Student: What is the starting design, and how does it sit on its target?

Tutor: It is an antibody Fv against a putative restriction endonuclease domain-containing protein from Cyanophyceae. All structures and binding effects here are computed, with no experimental measurements behind them.

Student: These are the sequences I have.

Target: MPDWTIEILSPGQSYTEVVKNILHCLSHGTQMGWLIDPAEQLVFVYCPNQSTAFYEEMEAKLPVPDFAEAFDLTVKELFAWLKE

Starting design: VH: QVQLVQSGAEVKKPGASVKVSCKASGYTLIIDFIHWVRQAPGQGLEWMGTIFDVNGKANYAQKFQGRVSMTRDTSTSTVYMELSSLRYEDTAVYYCARTLLEQLGKNQFRINNSLAYWGQGTLVTVSS VL: QSVLTQPASVSGSPGQSITISCTGTSSDIGLTNYLSWYQQHPGKAPKLMIYEVTKRPSGVSSRFSGSKSGNTASLTISGLQAEDEADYYCFSYKNPELPVFGGGTKLTVL

Predicted complex (target, then binder):
Amino acid sequence: MPDWTIEILSPGQSYTEVVKNILHCLSHGTQMGWLIDPAEQLVFVYCPNQSTAFYEEMEAKLPVPDFAEAFDLTVKELFAWLKE
Amino acid sequence: QVQLVQSGAEVKKPGASVKVSCKASGYTLIIDFIHWVRQAPGQGLEWMGTIFDVNGKANYAQKFQGRVSMTRDTSTSTVYMELSSLRYEDTAVYYCARTLLEQLGKNQFRINNSLAYWGQGTLVTVSS
Amino acid sequence: QSVLTQPASVSGSPGQSITISCTGTSSDIGLTNYLSWYQQHPGKAPKLMIYEVTKRPSGVSSRFSGSKSGNTASLTISGLQAEDEADYYCFSYKNPELPVFGGGTKLTVL
Repeated sequence: MPDWTIEILSPGQSYTEVVKNILHCLSHGTQMGWLIDPAEQLVFVYCPNQSTAFYEEMEAKLPVPDFAEAFDLTVKELFAWLKE
Repeated sequence: QVQLVQSGAEVKKPGASVKVSCKASGYTLIIDFIHWVRQAPGQGLEWMGTIFDVNGKANYAQKFQGRVSMTRDTSTSTVYMELSSLRYEDTAVYYCARTLLEQLGKNQFRINNSLAYWGQGTLVTVSS
Repeated sequence: QSVLTQPASVSGSPGQSITISCTGTSSDIGLTNYLSWYQQHPGKAPKLMIYEVTKRPSGVSSRFSGSKSGNTASLTISGLQAEDEADYYCFSYKNPELPVFGGGTKLTVL
């Protein structure tokens, strides 16, 4: 399933509930899930049958679905965009 | 309701350039891809390229590589497509289109690579 | 460059079911679910009818359905109506191959 689900953590929101939502989507065909933590400026990346990774180094490239790979998105670029 | 409003029709001479704008409204922006698609009279749809709103990087069809430039202005929610060295065969309607953004919950979104929202089109006529 | 092949035209009578095919490579169709279908009436912008092979956006009639088998995707319109007369395009989007539209199919309702 080639979709991309994105969850943005808000202040006071349960990390556990957000992770459960992402895992539910992955078990139903979602190919990639992102959990974005704006307060910590990091992104957890979830893929089916793969270990979860997180990305916090500003110049790190974020894993994205195939249709978005050509755009070379970094952690820095994502969080600069989200501040707007 | 998401709306994409494009700039008005243009008449250009061969060798000139044209810059078409596409302004979005009704958005809560997250991660977004804007495509440019053209259609010559009586012809089918032709993908020209895609710009990623987050970082402004673009990916172009090989046919247009070197002649097309896609940019965005985040302060006005506007993207631009500029096509240079115009030829008669560049006469077409130019569309911008954006991906379907589905809100699954307050802070949960799903993105796909479909062309769900389309501008009204901009006719560019290249004639002497 | 990838090519998606569609029949130039198809026709049907009101109430019938018709199918429009879109044939490509394994990378364009067989190995990807990044495939969508667009309806275009004369003088208007295209409208998304099906995305991710089988999914309908809100507001699209359940008379429209999508499927694929091997390297061929299909759009099926059941209960054909006069307003279905339009041009139909498939579209495939997968890295590393660039996105591509099919050549389009004119549907005539007799």

Tutor: Numbering is sequential along each chain. H: and L: mark the heavy and light chains, and target residues have no prefix. CDR-H3 pairs its backbone with the target strand at W4, I6 and I8. H:F33 nestles among W4, F67, A68 and F71, while CDR-H2 covers F71, L73, E77 and W81. The light chain meets the region around F67. This design is the first parent, the best so far against which each mutant is judged.

Student: What is the effect of H:T50G, H:L104Y and L:Y34D on binding?

Tutor: Negative, as predicted. In the parent, H:T50 rests on F71 and L:Y34 on F67, while H:L104 only grazes T5. The mutant has no reliable pose. Stripping cover from two aromatic rings may hurt, but no single change can be blamed.

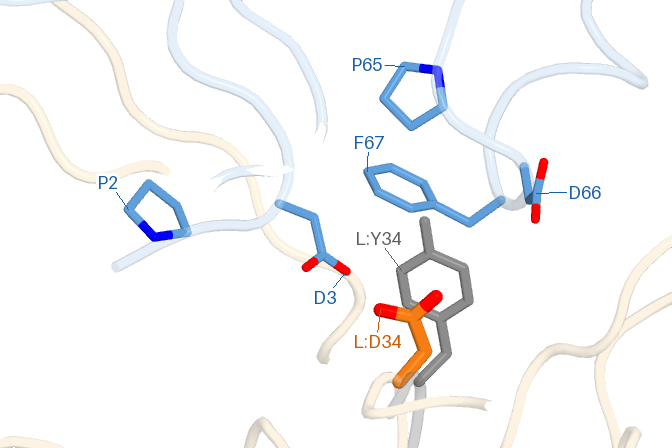
L:Y34D near D3, D66 and F67, with the old side chain gray, the new one orange and target residues blue. The close-ups each come from a single predicted structure, whose polar contacts are dashed; the text counts only contacts that most of the models share.

Student: What do H:F52I, H:L104Y and H:N113K do to affinity?

Tutor: They are predicted to reduce it. The smaller H:I52 keeps F71 but no longer reaches L73. H:Y104 finds no lasting contact, and H:K113 lies on F67 as the asparagine does. The salt bridge from H:K57 to E77 also goes, as does the packing of L:Y34 on F67.

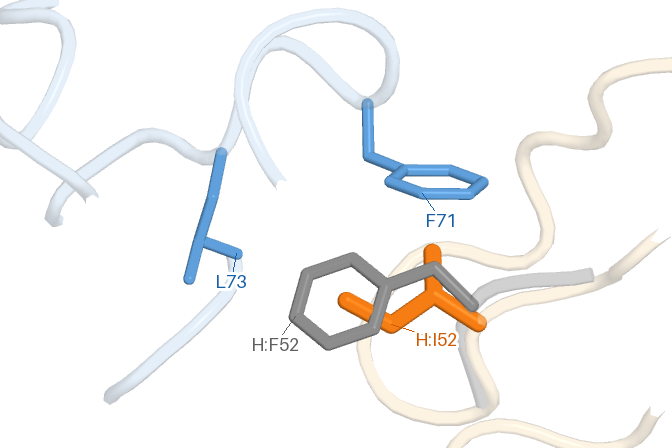
H:F52I beside F71 and L73.

Student: Would H:T50G, L:Y34F and L:Y93F improve, impair or maintain binding?

Tutor: Likely impair it, and severely; no trustworthy pose emerges. Phenylalanine lacks the hydroxyl with which L:Y93 bonds to the backbone of F67, and L:Y34 loses its hydroxyl too. Both mutants carrying H:T50G lack a clear pose, which casts suspicion on the glycine without isolating it.

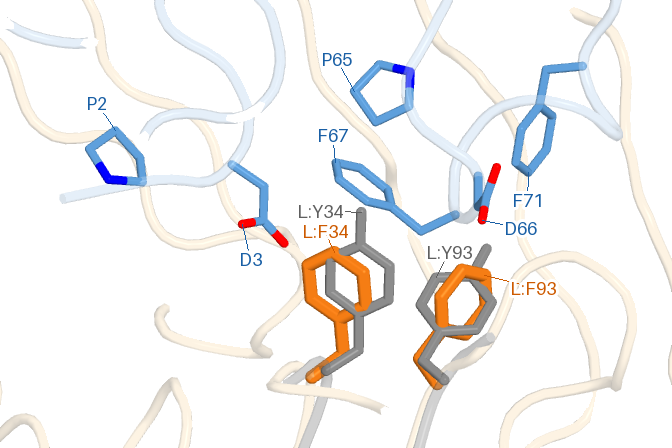
L:Y34F and L:Y93F around D66, F67 and F71.

Student: Is H:N113P harmful or helpful?

Tutor: Neither, by the prediction, so the parent stays. Proline lies against F67 just as asparagine does, suggesting that the amide is dispensable here. Nearby, H:I111 loses its packing on I6.

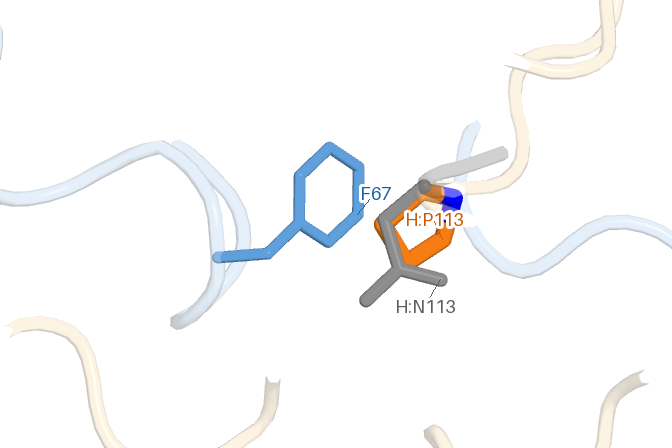
H:N113P next to F67.

Student: How do H:Q108R, H:N113P and L:P96S affect the bound state?

Tutor: It is predicted to be stabilised, and this becomes the parent. H:R108 gives up glutamine's hydrogen bond to E7, but still packs there and reaches on to bond with N21. L:S96 bonds to the backbone of D66 and touches F67, where proline has no steady contact. Since H:N113P alone is neutral, these new polar contacts are plausible causes, though their shares are unknown.

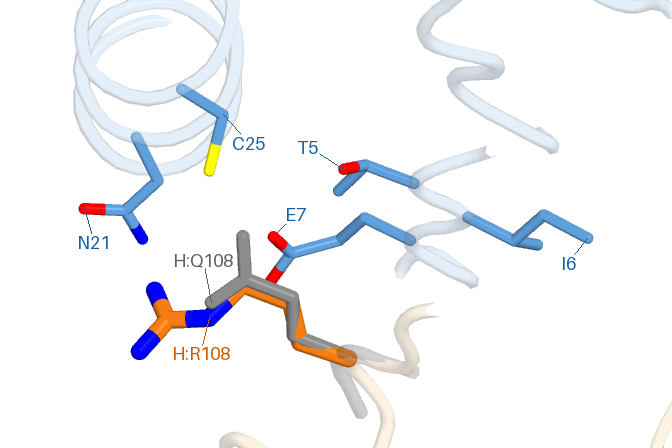
H:Q108R near E7 and N21.

Student: What is the verdict on L:N95G: tighter, looser or the same?

Tutor: About the same, as modelled, and it is not kept. In this parent the asparagine only brushes D66, and glycine brushes D66 and F67, so there seems little to lose.

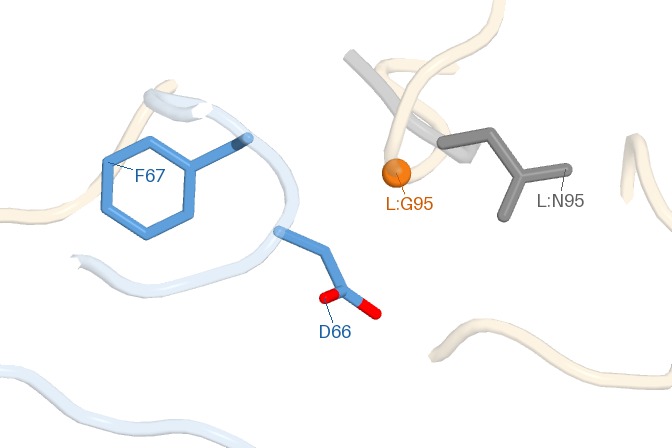
L:N95G beside D66 and F67.

Student: What is the effect of H:F33S?

Tutor: Strongly negative, in the prediction. The phenylalanine fills the space among W4, F67, A68 and F71, and with serine no dependable pose is found. A small polar side chain presumably leaves that hydrophobic pocket empty. This change comes alone, so the loss belongs to it.

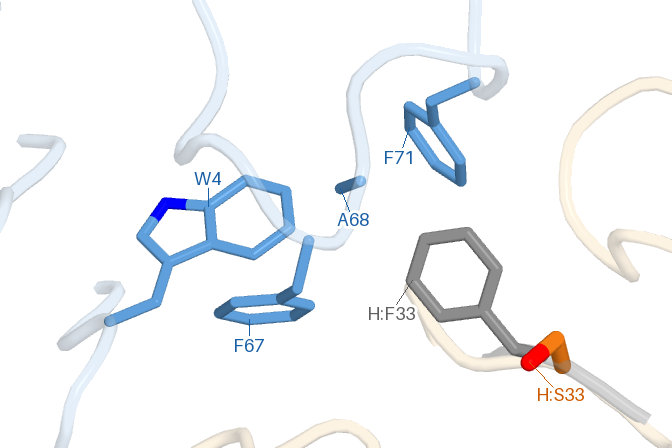
H:F33S among W4, F67, A68 and F71.

Student: What happens to affinity with H:F33Y and L:E52D?

Tutor: Predicted affinity falls. Tyrosine keeps W4, A68 and F71 but loses F67. L:D52 picks up P2 yet remains a negative charge close to D3. The pocket may dislike a hydroxyl, although the accompanying change leaves that uncertain.

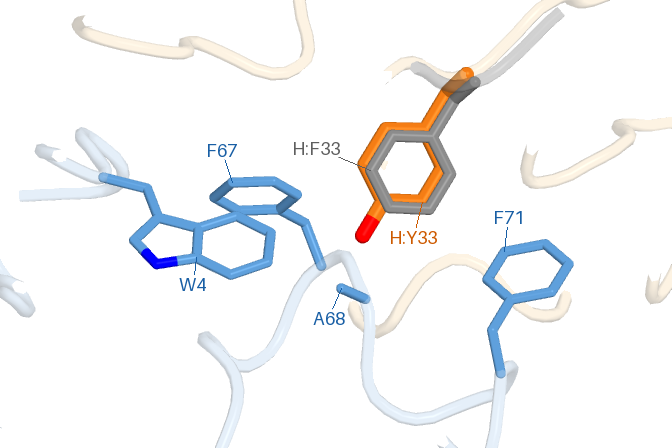
H:F33Y with W4, F67, A68 and F71.

Student: What is your estimate for H:N107M with L:Y34G?

Tutor: They likely maintain binding, and the parent stands. H:M107 loses the hydrogen bond to S10 but keeps the packing and backbone pairing with I8, which needs no particular side chain. L:G34 gives up both F67 and a hydrogen bond to Q31, while H:P113 gains P2. That tyrosine appears dispensable, at least in this combination.

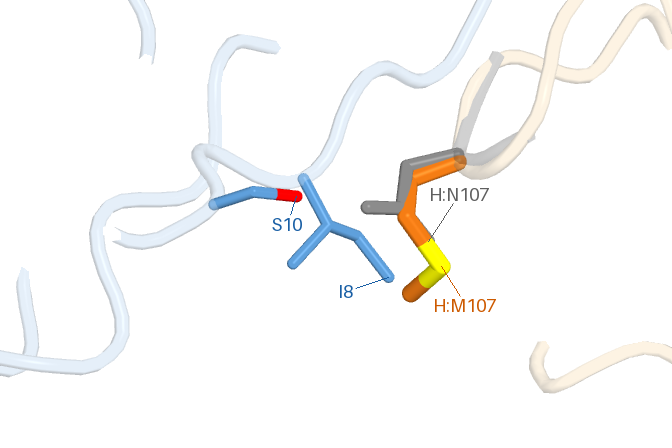
H:N107M near I8 and S10.

Student: Do H:R110S and H:N112Y help or harm?

Tutor: They help, according to the prediction, and both pass into the new parent. The old residues contact D3, whereas serine and tyrosine both settle against P2. A proline ring is a good partner for an aromatic side chain, which may explain part of the gain. Hydrogen bonds also appear from H:F109 to T5, L:Y34 to D3 and H:T74 to E84, while the one from H:R108 to N21 goes.

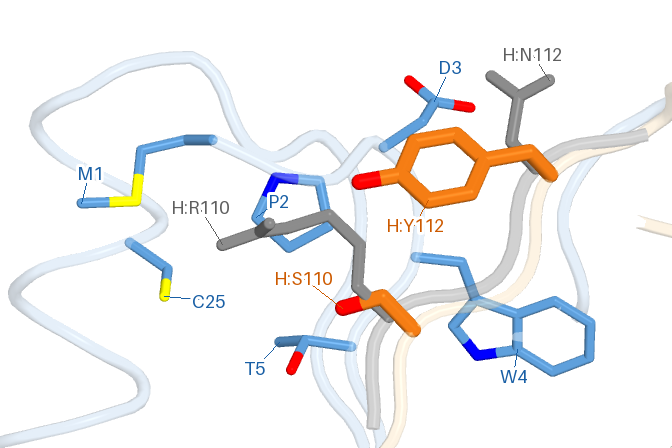
H:R110S and H:N112Y near P2 and D3.

Student: How would you characterise the bound state with H:F52Y, H:A58P and H:N59D?

Tutor: Greatly destabilised, as computed. H:Y52 trades L73 for A70, H:D59 leaves F71, and H:P58 loses alanine's faint touch on it. H:K57 also comes off F71, and H:N55 shifts its backbone partner from F71 to D72. The loop's hold around that ring seems to unravel, perhaps through added polarity or the constraint of proline.

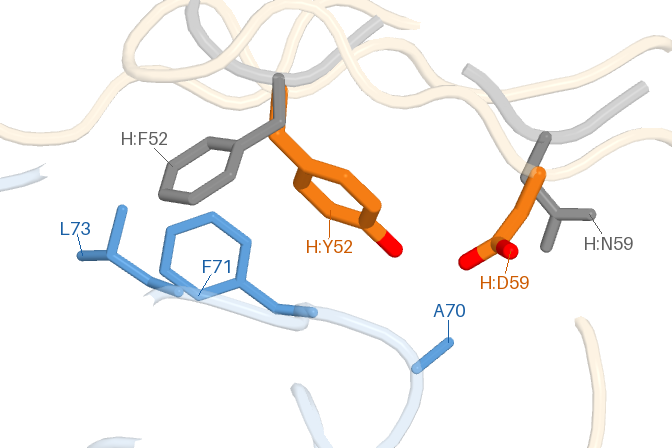
H:F52Y and H:N59D around A70, F71 and L73.

Student: Tighter, looser or the same with H:T50N, H:K57V and L:Y93I?

Tutor: Predicted to be much looser. The new residues still touch F71 or F67, but valine cannot make lysine's salt bridge to E77 or its bond to the D72 backbone. Isoleucine likewise loses tyrosine's bond to the F67 backbone. Packing alone apparently cannot replace these polar links, though the changes are not separated.

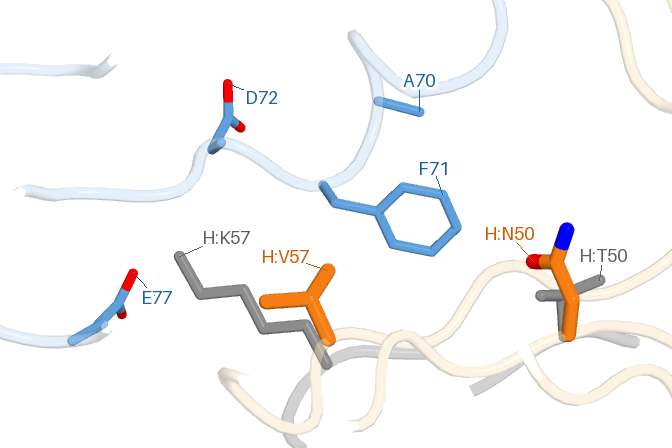
H:K57V and H:T50N near F71, D72 and E77.

Student: What is the effect of L:N95H?

Tutor: Neutral, computationally, so it is left behind. In this parent the asparagine hydrogen-bonds to D66, and histidine keeps only the packing. That bond seems to be worth little.

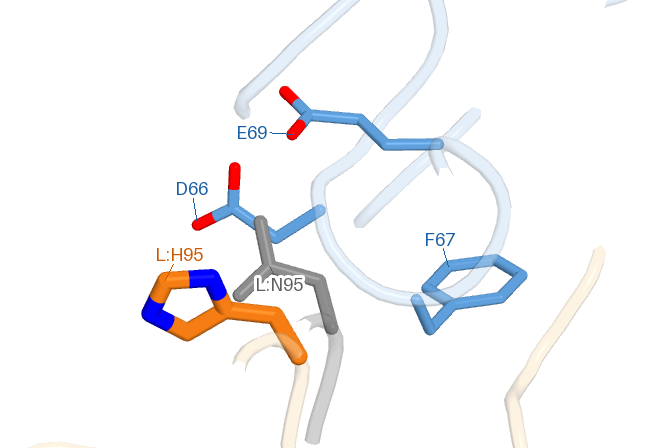
L:N95H near D66, F67 and E69.

Student: What does H:I30L do to affinity?

Tutor: It leaves predicted affinity about where it is, and the parent is unchanged. Leucine packs on I8 and W81, which isoleucine only skims. The contacts don't explain why this brings no gain.

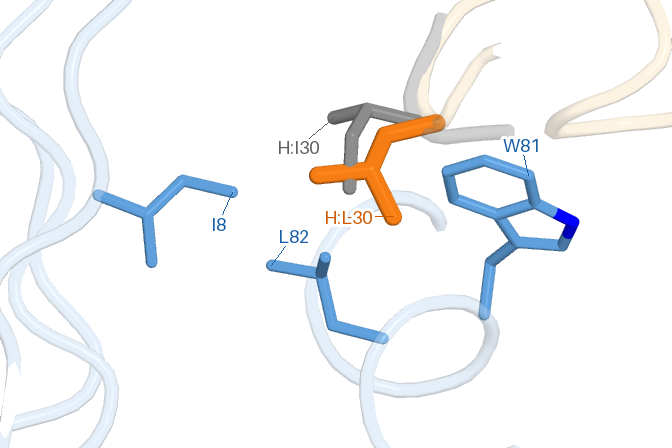
H:I30L among I8, W81 and L82.

Student: Does L:E97N improve, impair or maintain binding?

Tutor: It likely improves it, and this mutant takes over as parent. Glutamate has no steady contact, and asparagine only just reaches D66 and F67. Removing a negative charge near the acidic D66 may matter more than that touch. L:S96 now packs on D66 and H:F109 on I6, although H:I31 leaves I6 and the hydrogen bonds to D3 and E84 go.

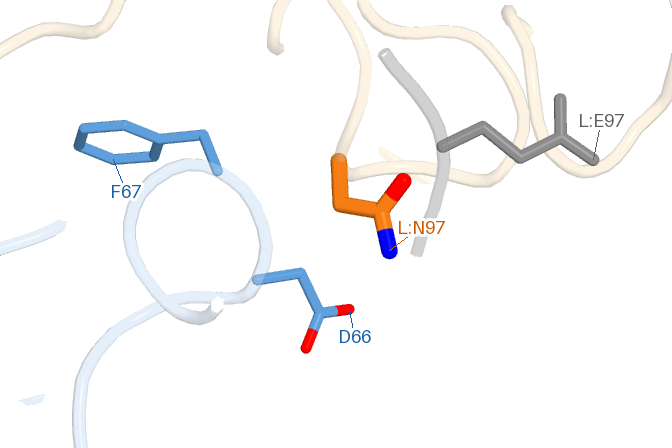
L:E97N near D66 and F67, with the old binder laid onto the new pose.

Student: Is H:D53L helpful or harmful?

Tutor: Neither, the prediction suggests, and it is not carried forward. Aspartate lies against W81, whereas leucine hardly meets it. A greasier side chain offers little if it fails to cover the ring.

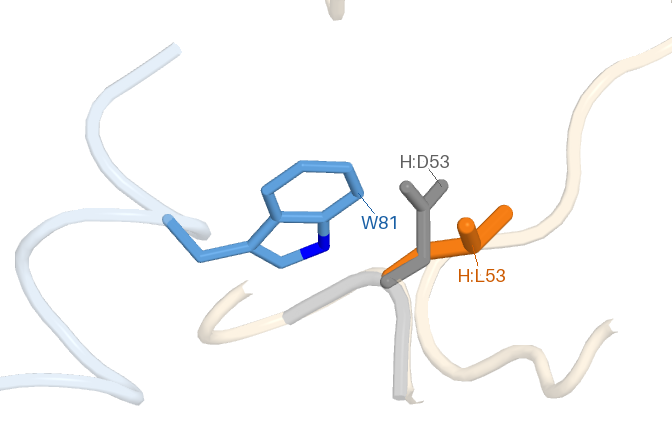
H:D53L beside W81.

Student: What is the impact of H:A58T on the bound state?

Tutor: The modelled stability is essentially unaltered, so the parent holds. Both residues merely graze F71. Elsewhere, H:R108 gains a salt bridge to E7 and H:I111 slips off I6, with no evident net effect.

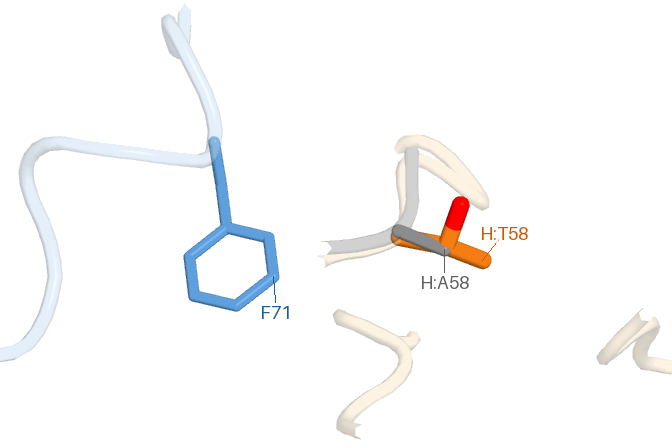
H:A58T near F71.

Student: What is the verdict on H:L29N, L:Y34R and L:E52A?

Tutor: Looser, in the model. L:R34 keeps F67 and forms salt bridges with D3 and D66, while L:A52 loses a faint contact with D3. H:N29 skims W81 as leucine does, but H:I30, H:D53 and H:T74 all lose their contacts with it, and only H:I31 moves in. That thinner cover may outweigh the new charge pairs.

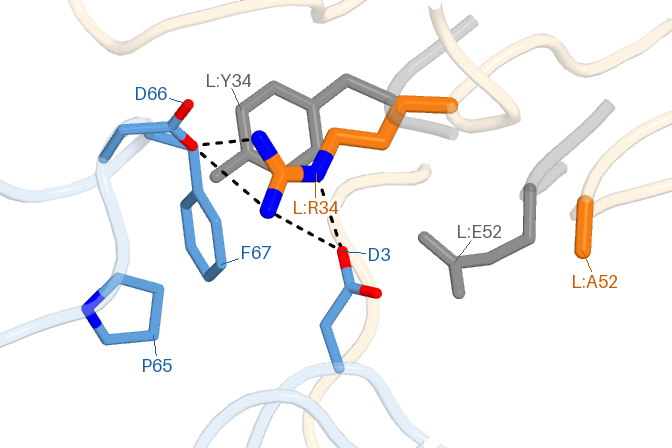
L:Y34R and L:E52A near D3, D66 and F67.

Student: Which design is best overall?

Tutor: The one carrying H:Q108R, H:R110S, H:N112Y, H:N113P, L:P96S and L:E97N. Its predicted binding is far better than the starting design's, and its interface is modelled with confidence.

Final design: VH: QVQLVQSGAEVKKPGASVKVSCKASGYTLIIDFIHWVRQAPGQGLEWMGTIFDVNGKANYAQKFQGRVSMTRDTSTSTVYMELSSLRYEDTAVYYCARTLLEQLGKNRFSIYPSLAYWGQGTLVTVSS VL: QSVLTQPASVSGSPGQSITISCTGTSSDIGLTNYLSWYQQHPGKAPKLMIYEVTKRPSGVSSRFSGSKSGNTASLTISGLQAEDEADYYCFSYKNSNLPVFGGGTKLTVL

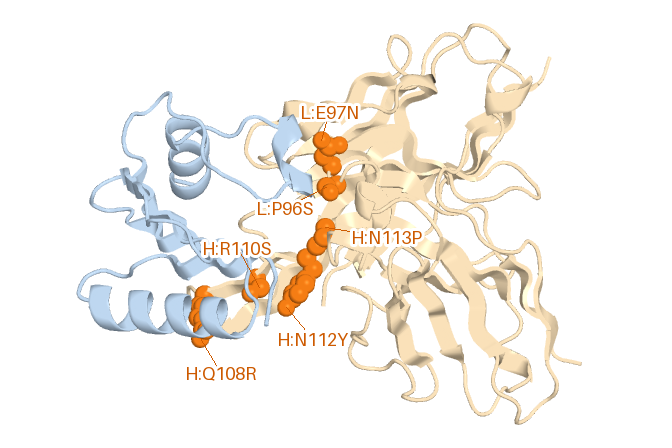
The whole final complex, with the target pale blue, the binder pale orange and side chains that differ from the start as orange spheres.

Student: So what does this target want from a binder?

Tutor: The predictions favor phenylalanine at H:33, in the pocket formed by W4, F67, A68 and F71. They also favor preserving the group around F71: small H:T50, H:F52 reaching L73, and H:N55 and H:K57 bonding to the backbone and E77, with H:Y93's light-chain position, L:93, keeping its tyrosine against F67. That evidence comes from combined changes, so it is less specific. W81 appears best kept covered, and CDR-H3 paired with the strand from W4 to I8.

The predicted gains lie around this core: arginine at H:108 with serine at L:96, serine and tyrosine at H:110 and H:112 against P2, and a neutral amide replacing the acid at L:97. H:30, H:53, H:58, H:113 and L:95 tolerate the changes tried alone. The predictions argue against shrinking H:33, disturbing the loop over F71, or giving up polar anchors for packing alone, and extra salt bridges do not guarantee a better design.